# A nanobody against a helical DUF3077 protein

The target was a DUF3077 domain-containing protein from Escherichia marmotae, possibly a single domain of it.

Target sequence: MCNKNTPDAAAEAIKTLMHALIDINYTAGLAKNKKDAVFTSSVLESIQIIAEHALNKSQNILIADVQEVHHA

Starting nanobody (VHH): QVQLQESGGGLVQPGGSLRLSCAASGDIFSILMAGWYRQAPGHQRELVAVKGARGNENYTESVKGRFTISRDNARKMVYLQMNSLKPEDTAVYYCNALIKARVGDSYRAGEYWGQGTQVTVSS

In silico complex, binder last:
Amino acid sequence: MCNKNTPDAAAEAIKTLMHALIDINYTAGLAKNKKDAVFTSSVLESIQIIAEHALNKSQNILIADVQEVHHA
Amino acid sequence: QVQLQESGGGLVQPGGSLRLSCAASGDIFSILMAGWYRQAPGHQRELVAVKGARGNENYTESVKGRFTISRDNARKMVYLQMNSLKPEDTAVYYCNALIKARVGDSYRAGEYWGQGTQVTVSS
């Protein structure tokens, strides 16, 4: 559909964070199902990466929206 | 659809070496963690080695100093160099990865498994 309403930057940032929480919850579930300290340690690194990426992406969405310049 | 395909298994004498390869294909955003498991007949599948995206490597005790996991992120490849092989290393080796891959209109973390490659260490 041709975009009559551009999605709100805040809404896009929230969606990014919600998707990350879904991935974190899934990944944490893998750790609960394994009984191996080596696997659990590596899963924690993966969770940290997911969280960091989502925070950075959501911040960039919000920064880009603030920096957009329009005459109106 | 994400697929993991192992290769490089075979028959080798005790003390020999093999290099296992795992190719990941599909619409992949990133590989968050990759590893190798093995399963001998009548035994449960066990972790062999795991490598995170930031280079952290961990091994089960019985393979430390003999096996080395590595990754080529650009080619979406995971490797296991197996040296000083022993008969007790005989097993089906499975590639395993936590991958952020395309599902519908978004990327999602998911666990993926290969079909396995047989390694047999025998005189």

The starting design lay against a largely helical surface. Its first binding loop, CDR1, reached the target's Phe39, Val43, Ile50 and His53, while CDR2 ran from target Val38 to Glu52. CDR3 covered the target's Asp23 to Lys34, and framework Leu47 rested against target Asp36, Val38 and Phe39. Numbering is sequential along each chain and follows no antibody scheme.

All structures and binding outcomes here were predicted by computer, and none was measured. Each mutant was built from, and compared with, the best design up to that point, called the reference.

## CDR1, CDR3 and the surface around target Asp23 and Ile50

The mutant carrying F29W and L98W was far less likely to bind, by the model. In the reference, CDR1 Phe29 lay against target His53, and CDR3 Leu98 against target Tyr26 and Thr27. With the tryptophans, the model could not place the nanobody reliably. An indole ring may have been too bulky at either site, but the two effects could not be separated.

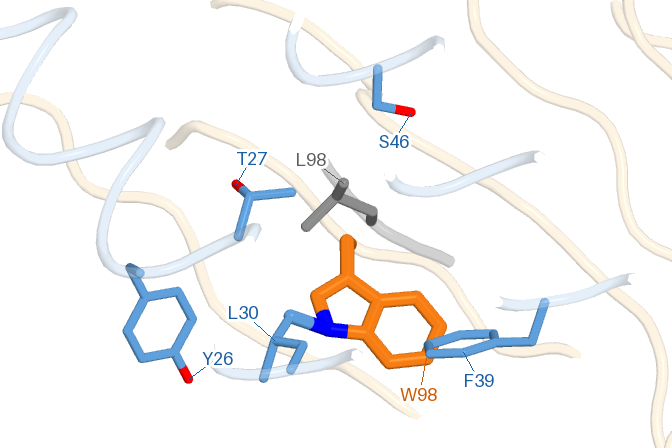
L98W near target Tyr26, Thr27, Leu30, Phe39 and Ser46, with the old side chain in gray, the new one in orange and the target in blue. Dashes in these pictures mark polar contacts in a single prediction; a bond that most other predictions lack is treated as absent in the text.

Y59D with A109T was computed to be highly unfavorable. CDR2 Tyr59 had only grazed target Val38, while CDR3 Ala109 had sat against target Asp23 and hydrogen-bonded to it through the backbone. Both mutations added polarity, including a negative charge at 59, but with no dependable bound structure the cause remained open.

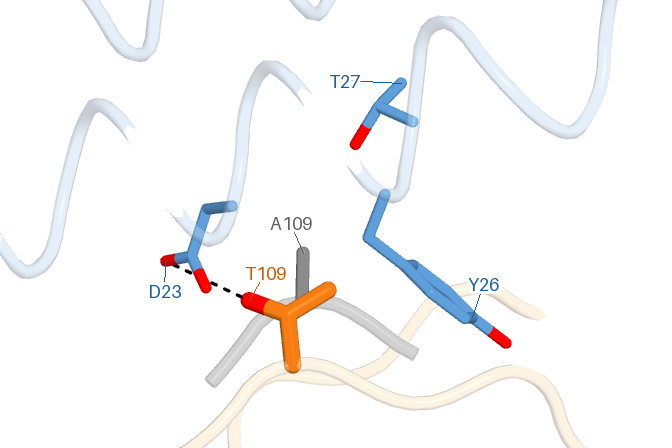
A109T beside target Asp23, Tyr26 and Thr27.

With L32M and S106T, the modelled interaction became weaker. In CDR1, Met32 kept the leucine's contact with target Ile50 but not its backbone hydrogen bond to target Ser46. CDR3 Thr106, like the serine, only brushed target His19. Binder Phe29 and Arg54 also lost packing against target His53 and Glu45, respectively, suggesting that the loops had settled less closely.

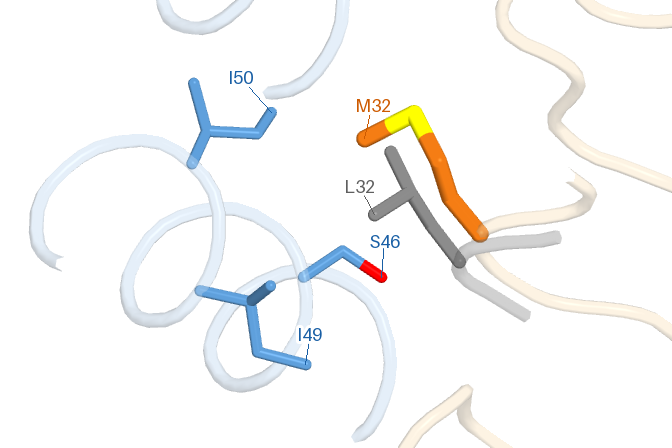
L32M next to target Ser46, Ile49 and Ile50.

A109V alone made the nanobody more likely to bind, by the model. Valine kept the alanine's packing and backbone hydrogen bond at target Asp23 and also reached target Ile50. Next door, binder Arg108 gained a salt bridge to Asp23. The extra methyl groups probably filled a small nonpolar gap between two stretches of the target. This mutant became the reference.

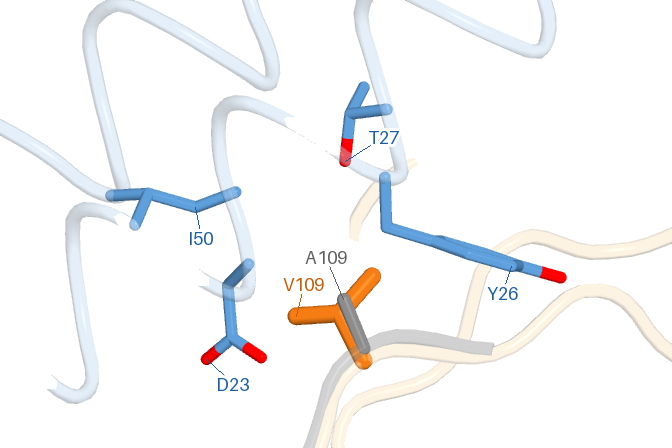
A109V among target Asp23, Tyr26, Thr27 and Ile50.

Combining F29M with the reversion V109A weakened the modelled interaction. Binder Phe29 had been only lightly touching target His53, and methionine made no lasting contact. Ala109 still held target Asp23 but fell short of Ile50. Binder Lys100 gained a salt bridge to Asp23, and Leu98 packed against target Tyr26 and Thr27, without making up the loss. This agreed with a role for the valine, although F29M may have contributed.

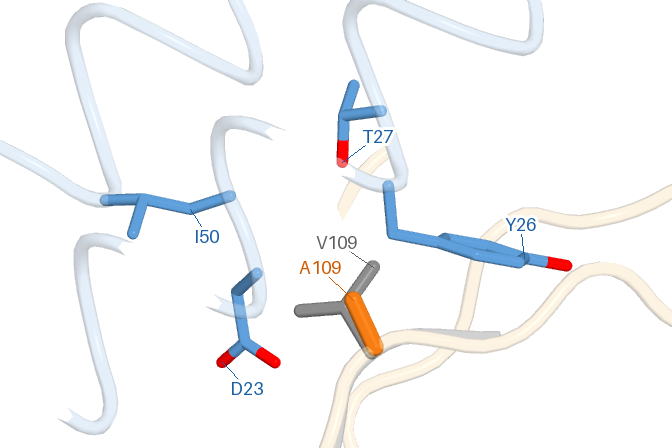
V109A with target Asp23, Tyr26, Thr27 and Ile50.

N58G together with V109I was computed to be unfavorable. Isoleucine retained the valine's contacts and added target Tyr26. In CDR2, however, glycine gave up Asn58's hydrogen bond to target Ser42 and most of its contact with Val38. Despite some gains nearby, framework Tyr37 lost its hydrogen bond to target Lys34, and Leu47 its packing against target Val38 and Phe39. Either the missing amide or the larger residue at 109 could have unsettled the fit.

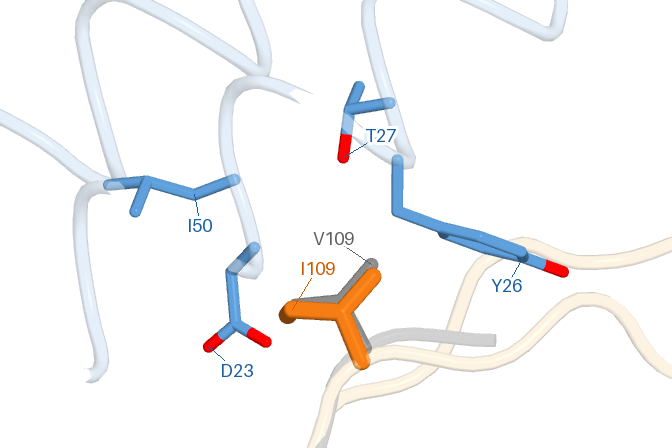
V109I against target Asp23, Tyr26, Thr27 and Ile50.

## CDR2, CDR3 and the faces bearing target Glu45 and Tyr26

The CDR2 pair G52T and N56F left the design less likely to bind, by the model. Where Gly52 had skimmed target Glu45, threonine hydrogen-bonded to it and packed against both it and Ser42. Phe56 remained as marginal as the asparagine, offering a nonpolar ring to a polar patch. The hydrogen bonds from binder Tyr37 to target Lys34 and from binder Asn58 to target Ser42 disappeared, so the local gain may have cost fit elsewhere.

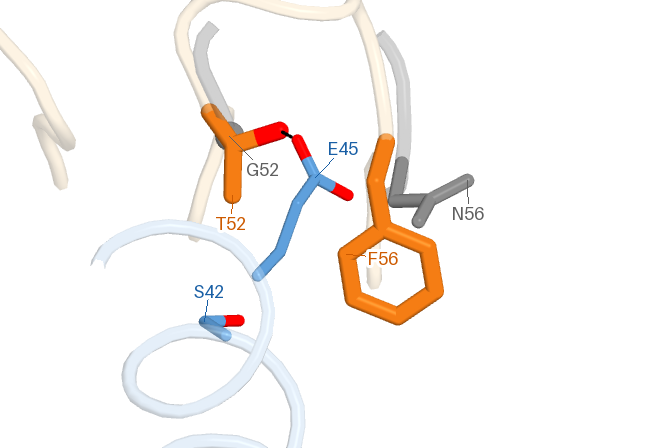
G52T and N56F beside target Ser42 and Glu45.

The modelled interaction weakened with R108A and E111W, both in CDR3. Arg108 had formed a salt bridge with target Asp23 and both packed against and hydrogen-bonded to His19; alanine made no stable contact. Trp111 lay against target Tyr26 and Leu30, but lacked the glutamate's salt bridge to target Lys34 and backbone hydrogen bond to Tyr26. The nanobody shifted and lost framework contacts, suggesting that these charges had helped to position it.

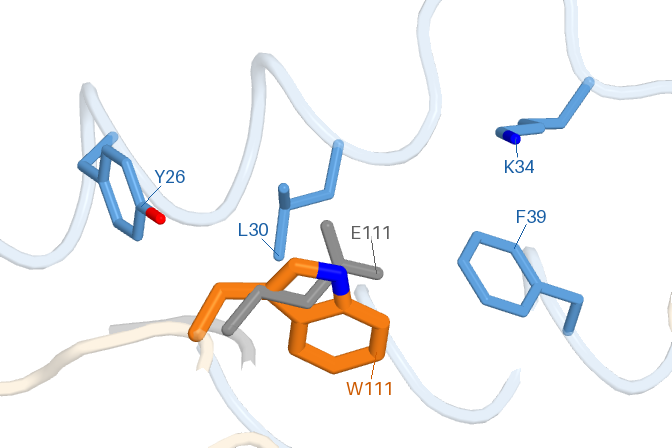
E111W near target Tyr26, Leu30, Lys34 and Phe39.

V50P with L98D was computed to be strongly unfavorable. In CDR2, proline extended the valine's contact with target Ser42 to Val38 and Phe39. Asp98 hydrogen-bonded to target Tyr26 and packed against it and Leu30, where leucine had only loosely faced Tyr26, Thr27, Leu30, Val43 and Ser46. The binder moved, losing contacts that included Leu32 with target Ile50 and Arg108 with target Asp23. Burying a carboxylate among uncharged residues was a plausible cost, as was proline's constraint on the backbone.

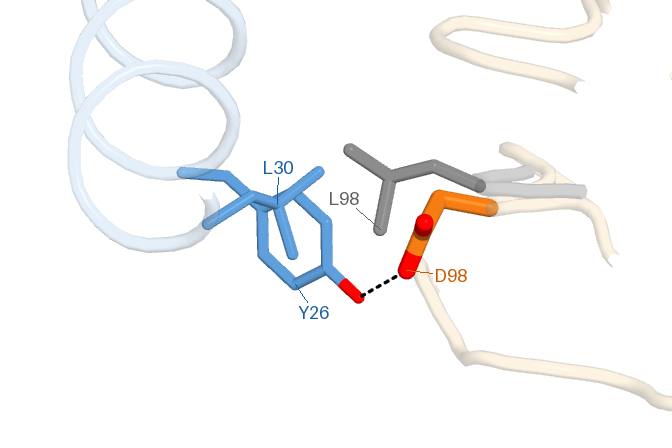
L98D with target Tyr26 and Leu30, the old binder superimposed on the new pose.

Introducing A53L and G110L strengthened the modelled interaction. CDR2 Ala53 had hardly reached target Glu45 and Ile49, whereas leucine packed against Ile49. In CDR3, Leu110 turned the glycine's glancing contact with target Tyr26 into packing. Both plausibly helped by covering nonpolar surface, though neither was tested alone. They joined Val109 in the new reference.

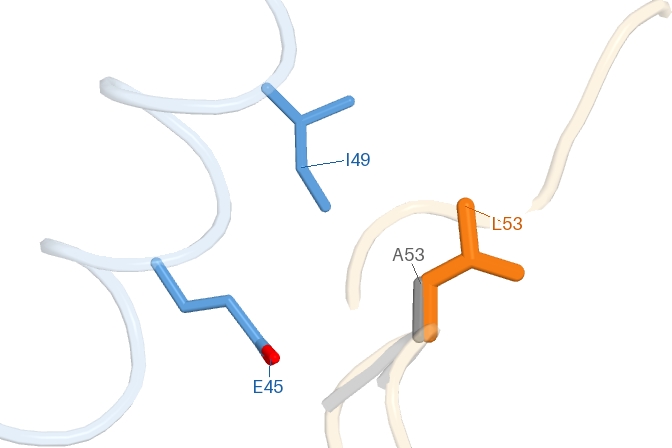
A53L beside target Glu45 and Ile49.

## The target's acidic residues and their neighbors

On its own, R54Q made the design much less likely to bind, by the model. Like the arginine, glutamine at this CDR2 position lay against target Glu45 and Ile49, but being neutral it could not form the salt bridge to target Glu52. Since the packing survived, the large penalty pointed to the missing positive charge.

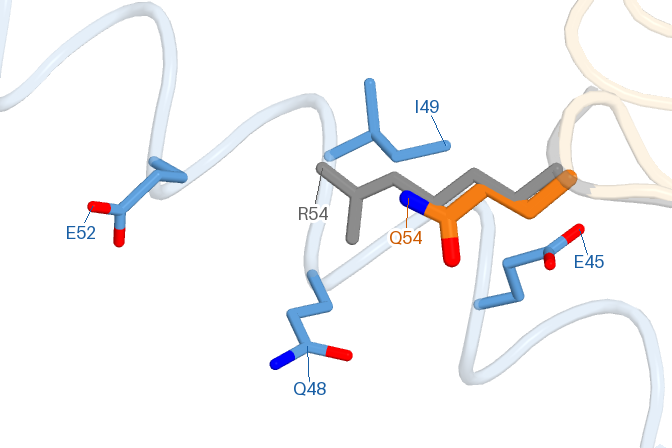
R54Q near target Glu45, Gln48, Ile49 and Glu52.

N56T with S106Y was computed to be favorable. Binder Asn56 had only brushed target Ser42 and Glu45; threonine packed against both and hydrogen-bonded to Glu45 through its side chain and backbone. The backbones of binder Leu53 and Gly55 also bonded to Glu45, although Asn58 lost its packing against target Val38. In CDR3, Tyr106 lay against target Lys15 and His19, where serine had scarcely reached His19. A compact hydroxyl group seemed to suit the carboxylate, and a broad ring the lysine and histidine. Both mutations passed into the reference, their separate shares unknown.

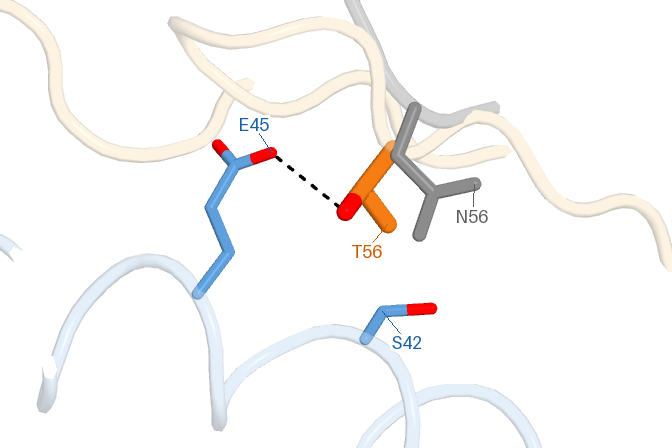
N56T against target Ser42 and Glu45.

The modelled interaction became far weaker with R54V and L98Q. Val54 kept only the contact with target Ile49, losing the arginine's salt bridge to Glu52 and its packing and backbone hydrogen bond at Glu45. Gln98 replaced the leucine's loose contacts with packing against target Thr27 and hydrogen bonds to Thr27 and Ser46. Given the result with R54Q, the lost charge could have been enough, so the effect of Gln98 stayed uncertain.

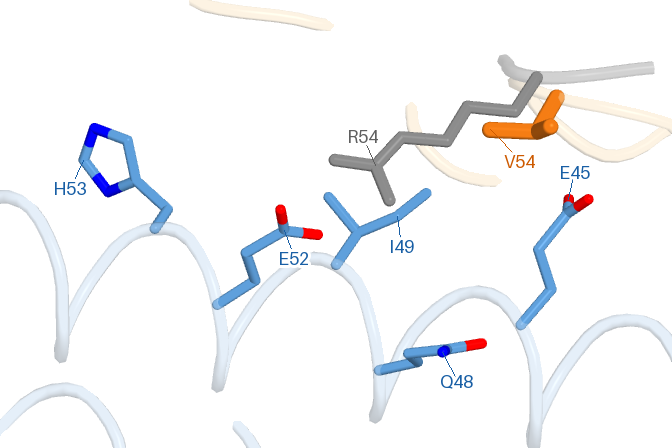
R54V with target Glu45, Gln48, Ile49, Glu52 and His53.

By the model, N58R with R108F made binding less likely. Binder Arg58 exchanged the asparagine's hydrogen bond to target Ser42 for one to Ser41 and packed against Val38. Binder Phe108 met target His19 and Ile22 but gave up the salt bridge to Asp23. Gly55 and Thr56 of the binder also lost their backbone bonds to target Glu45. The added packing apparently could not replace these polar interactions.

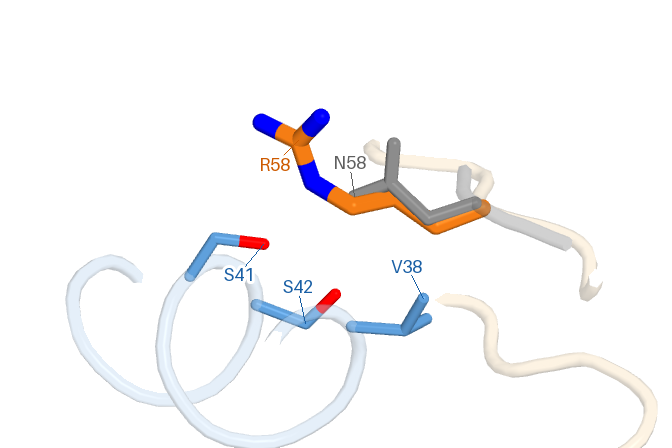
N58R near target Val38, Ser41 and Ser42.

G52S paired with L53I gave a weaker modelled interaction. Binder Ser52 gained a hydrogen bond to target Glu45, which glycine had only skimmed. Ile53, however, lost the leucine's backbone bond to Glu45 and most of its contact with target Ile49, and binder Gly55 also let go of Glu45. A side chain at 52, or branching close to the backbone at 53, may have distorted the CDR2 turn.

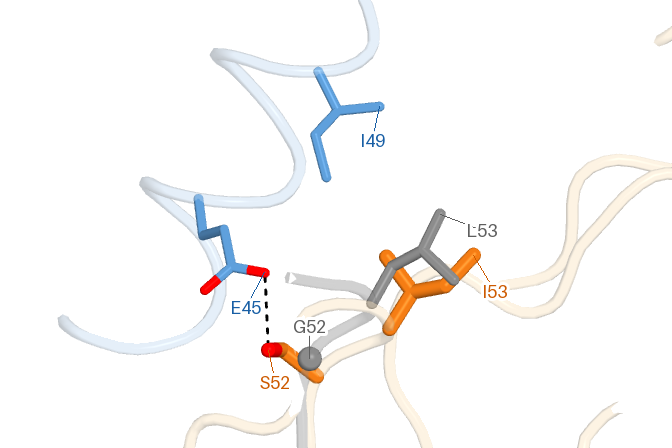
L53I and G52S beside target Glu45 and Ile49.

G55K with L98P was computed to be very unfavorable. Binder Lys55 kept the glycine's backbone bond to target Glu45 but added no salt bridge. Pro98 packed against target Leu30 alone, where leucine had lightly touched a wider patch. Binder Lys100 replaced Arg108 as the partner of target Asp23, while Leu32 lost target Ile49 and Asn58 its bond to target Ser42. The contacts did not fully explain so large a drop; proline may have disturbed the base of CDR3.

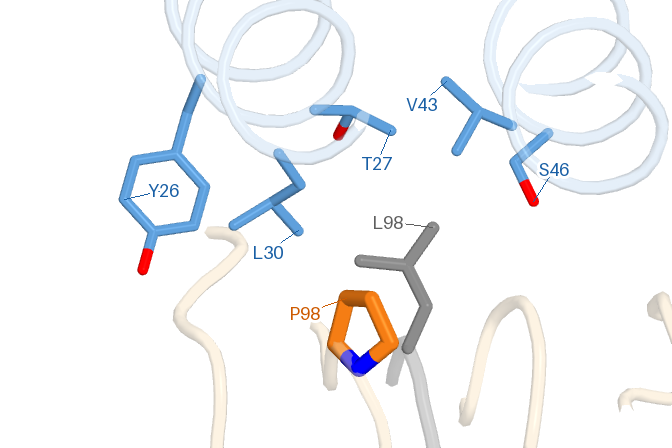
L98P among target Tyr26, Thr27, Leu30, Val43 and Ser46.

## What the predictions favored

The best design carried A53L, N56T, S106Y, A109V and G110L. By the model, it was far more likely to bind than the start, and its interface was predicted with confidence.

Final sequence: QVQLQESGGGLVQPGGSLRLSCAASGDIFSILMAGWYRQAPGHQRELVAVKGLRGTENYTESVKGRFTISRDNARKMVYLQMNSLKPEDTAVYYCNALIKARVGDYYRVLEYWGQGTQVTVSS

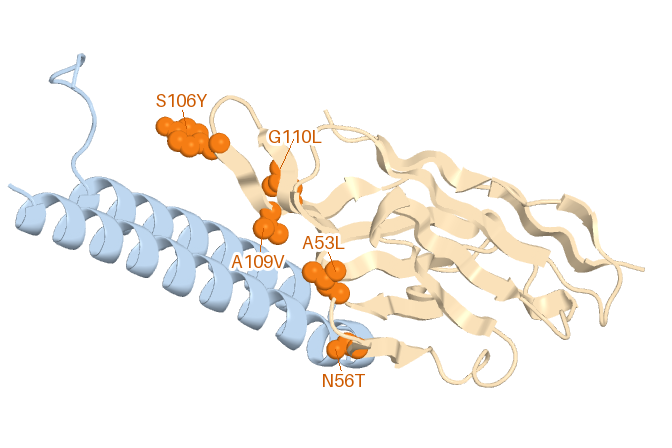
The final complex, with the target in pale blue, the binder in pale orange and the side chains that differ from the start as orange spheres.

The predictions favored complementary charges, most clearly binder Arg54 opposite target Glu52. Paired mutations also supported keeping binder Arg108 opposite target Asp23 and binder Glu111 opposite target Lys34. Around target Glu45 and Ser42, the preferred CDR2 offered backbone hydrogen bonds and compact polar side chains, Thr56 and Asn58, with glycines at 52 and 55.

Nonpolar target surface was best met by valine at binder position 109 against Ile50, leucine at 53 against Ile49, and leucine at 110 against Tyr26. An aromatic residue at 106 covered target Lys15 and His19. Binder Leu32, Met33 and Leu47 supplied further packing along the target from Val38 to Ile50.

The main thing to avoid was removing the positive charge at binder position 54. Replacing binder Leu98 also looked risky despite its light contacts: mutants with tryptophan, aspartate, glutamine or proline there all had much weaker predicted binding, though each carried a second mutation. Overall, the model favored added packing that left the salt bridges and the hydrogen bonds around target Glu45 intact.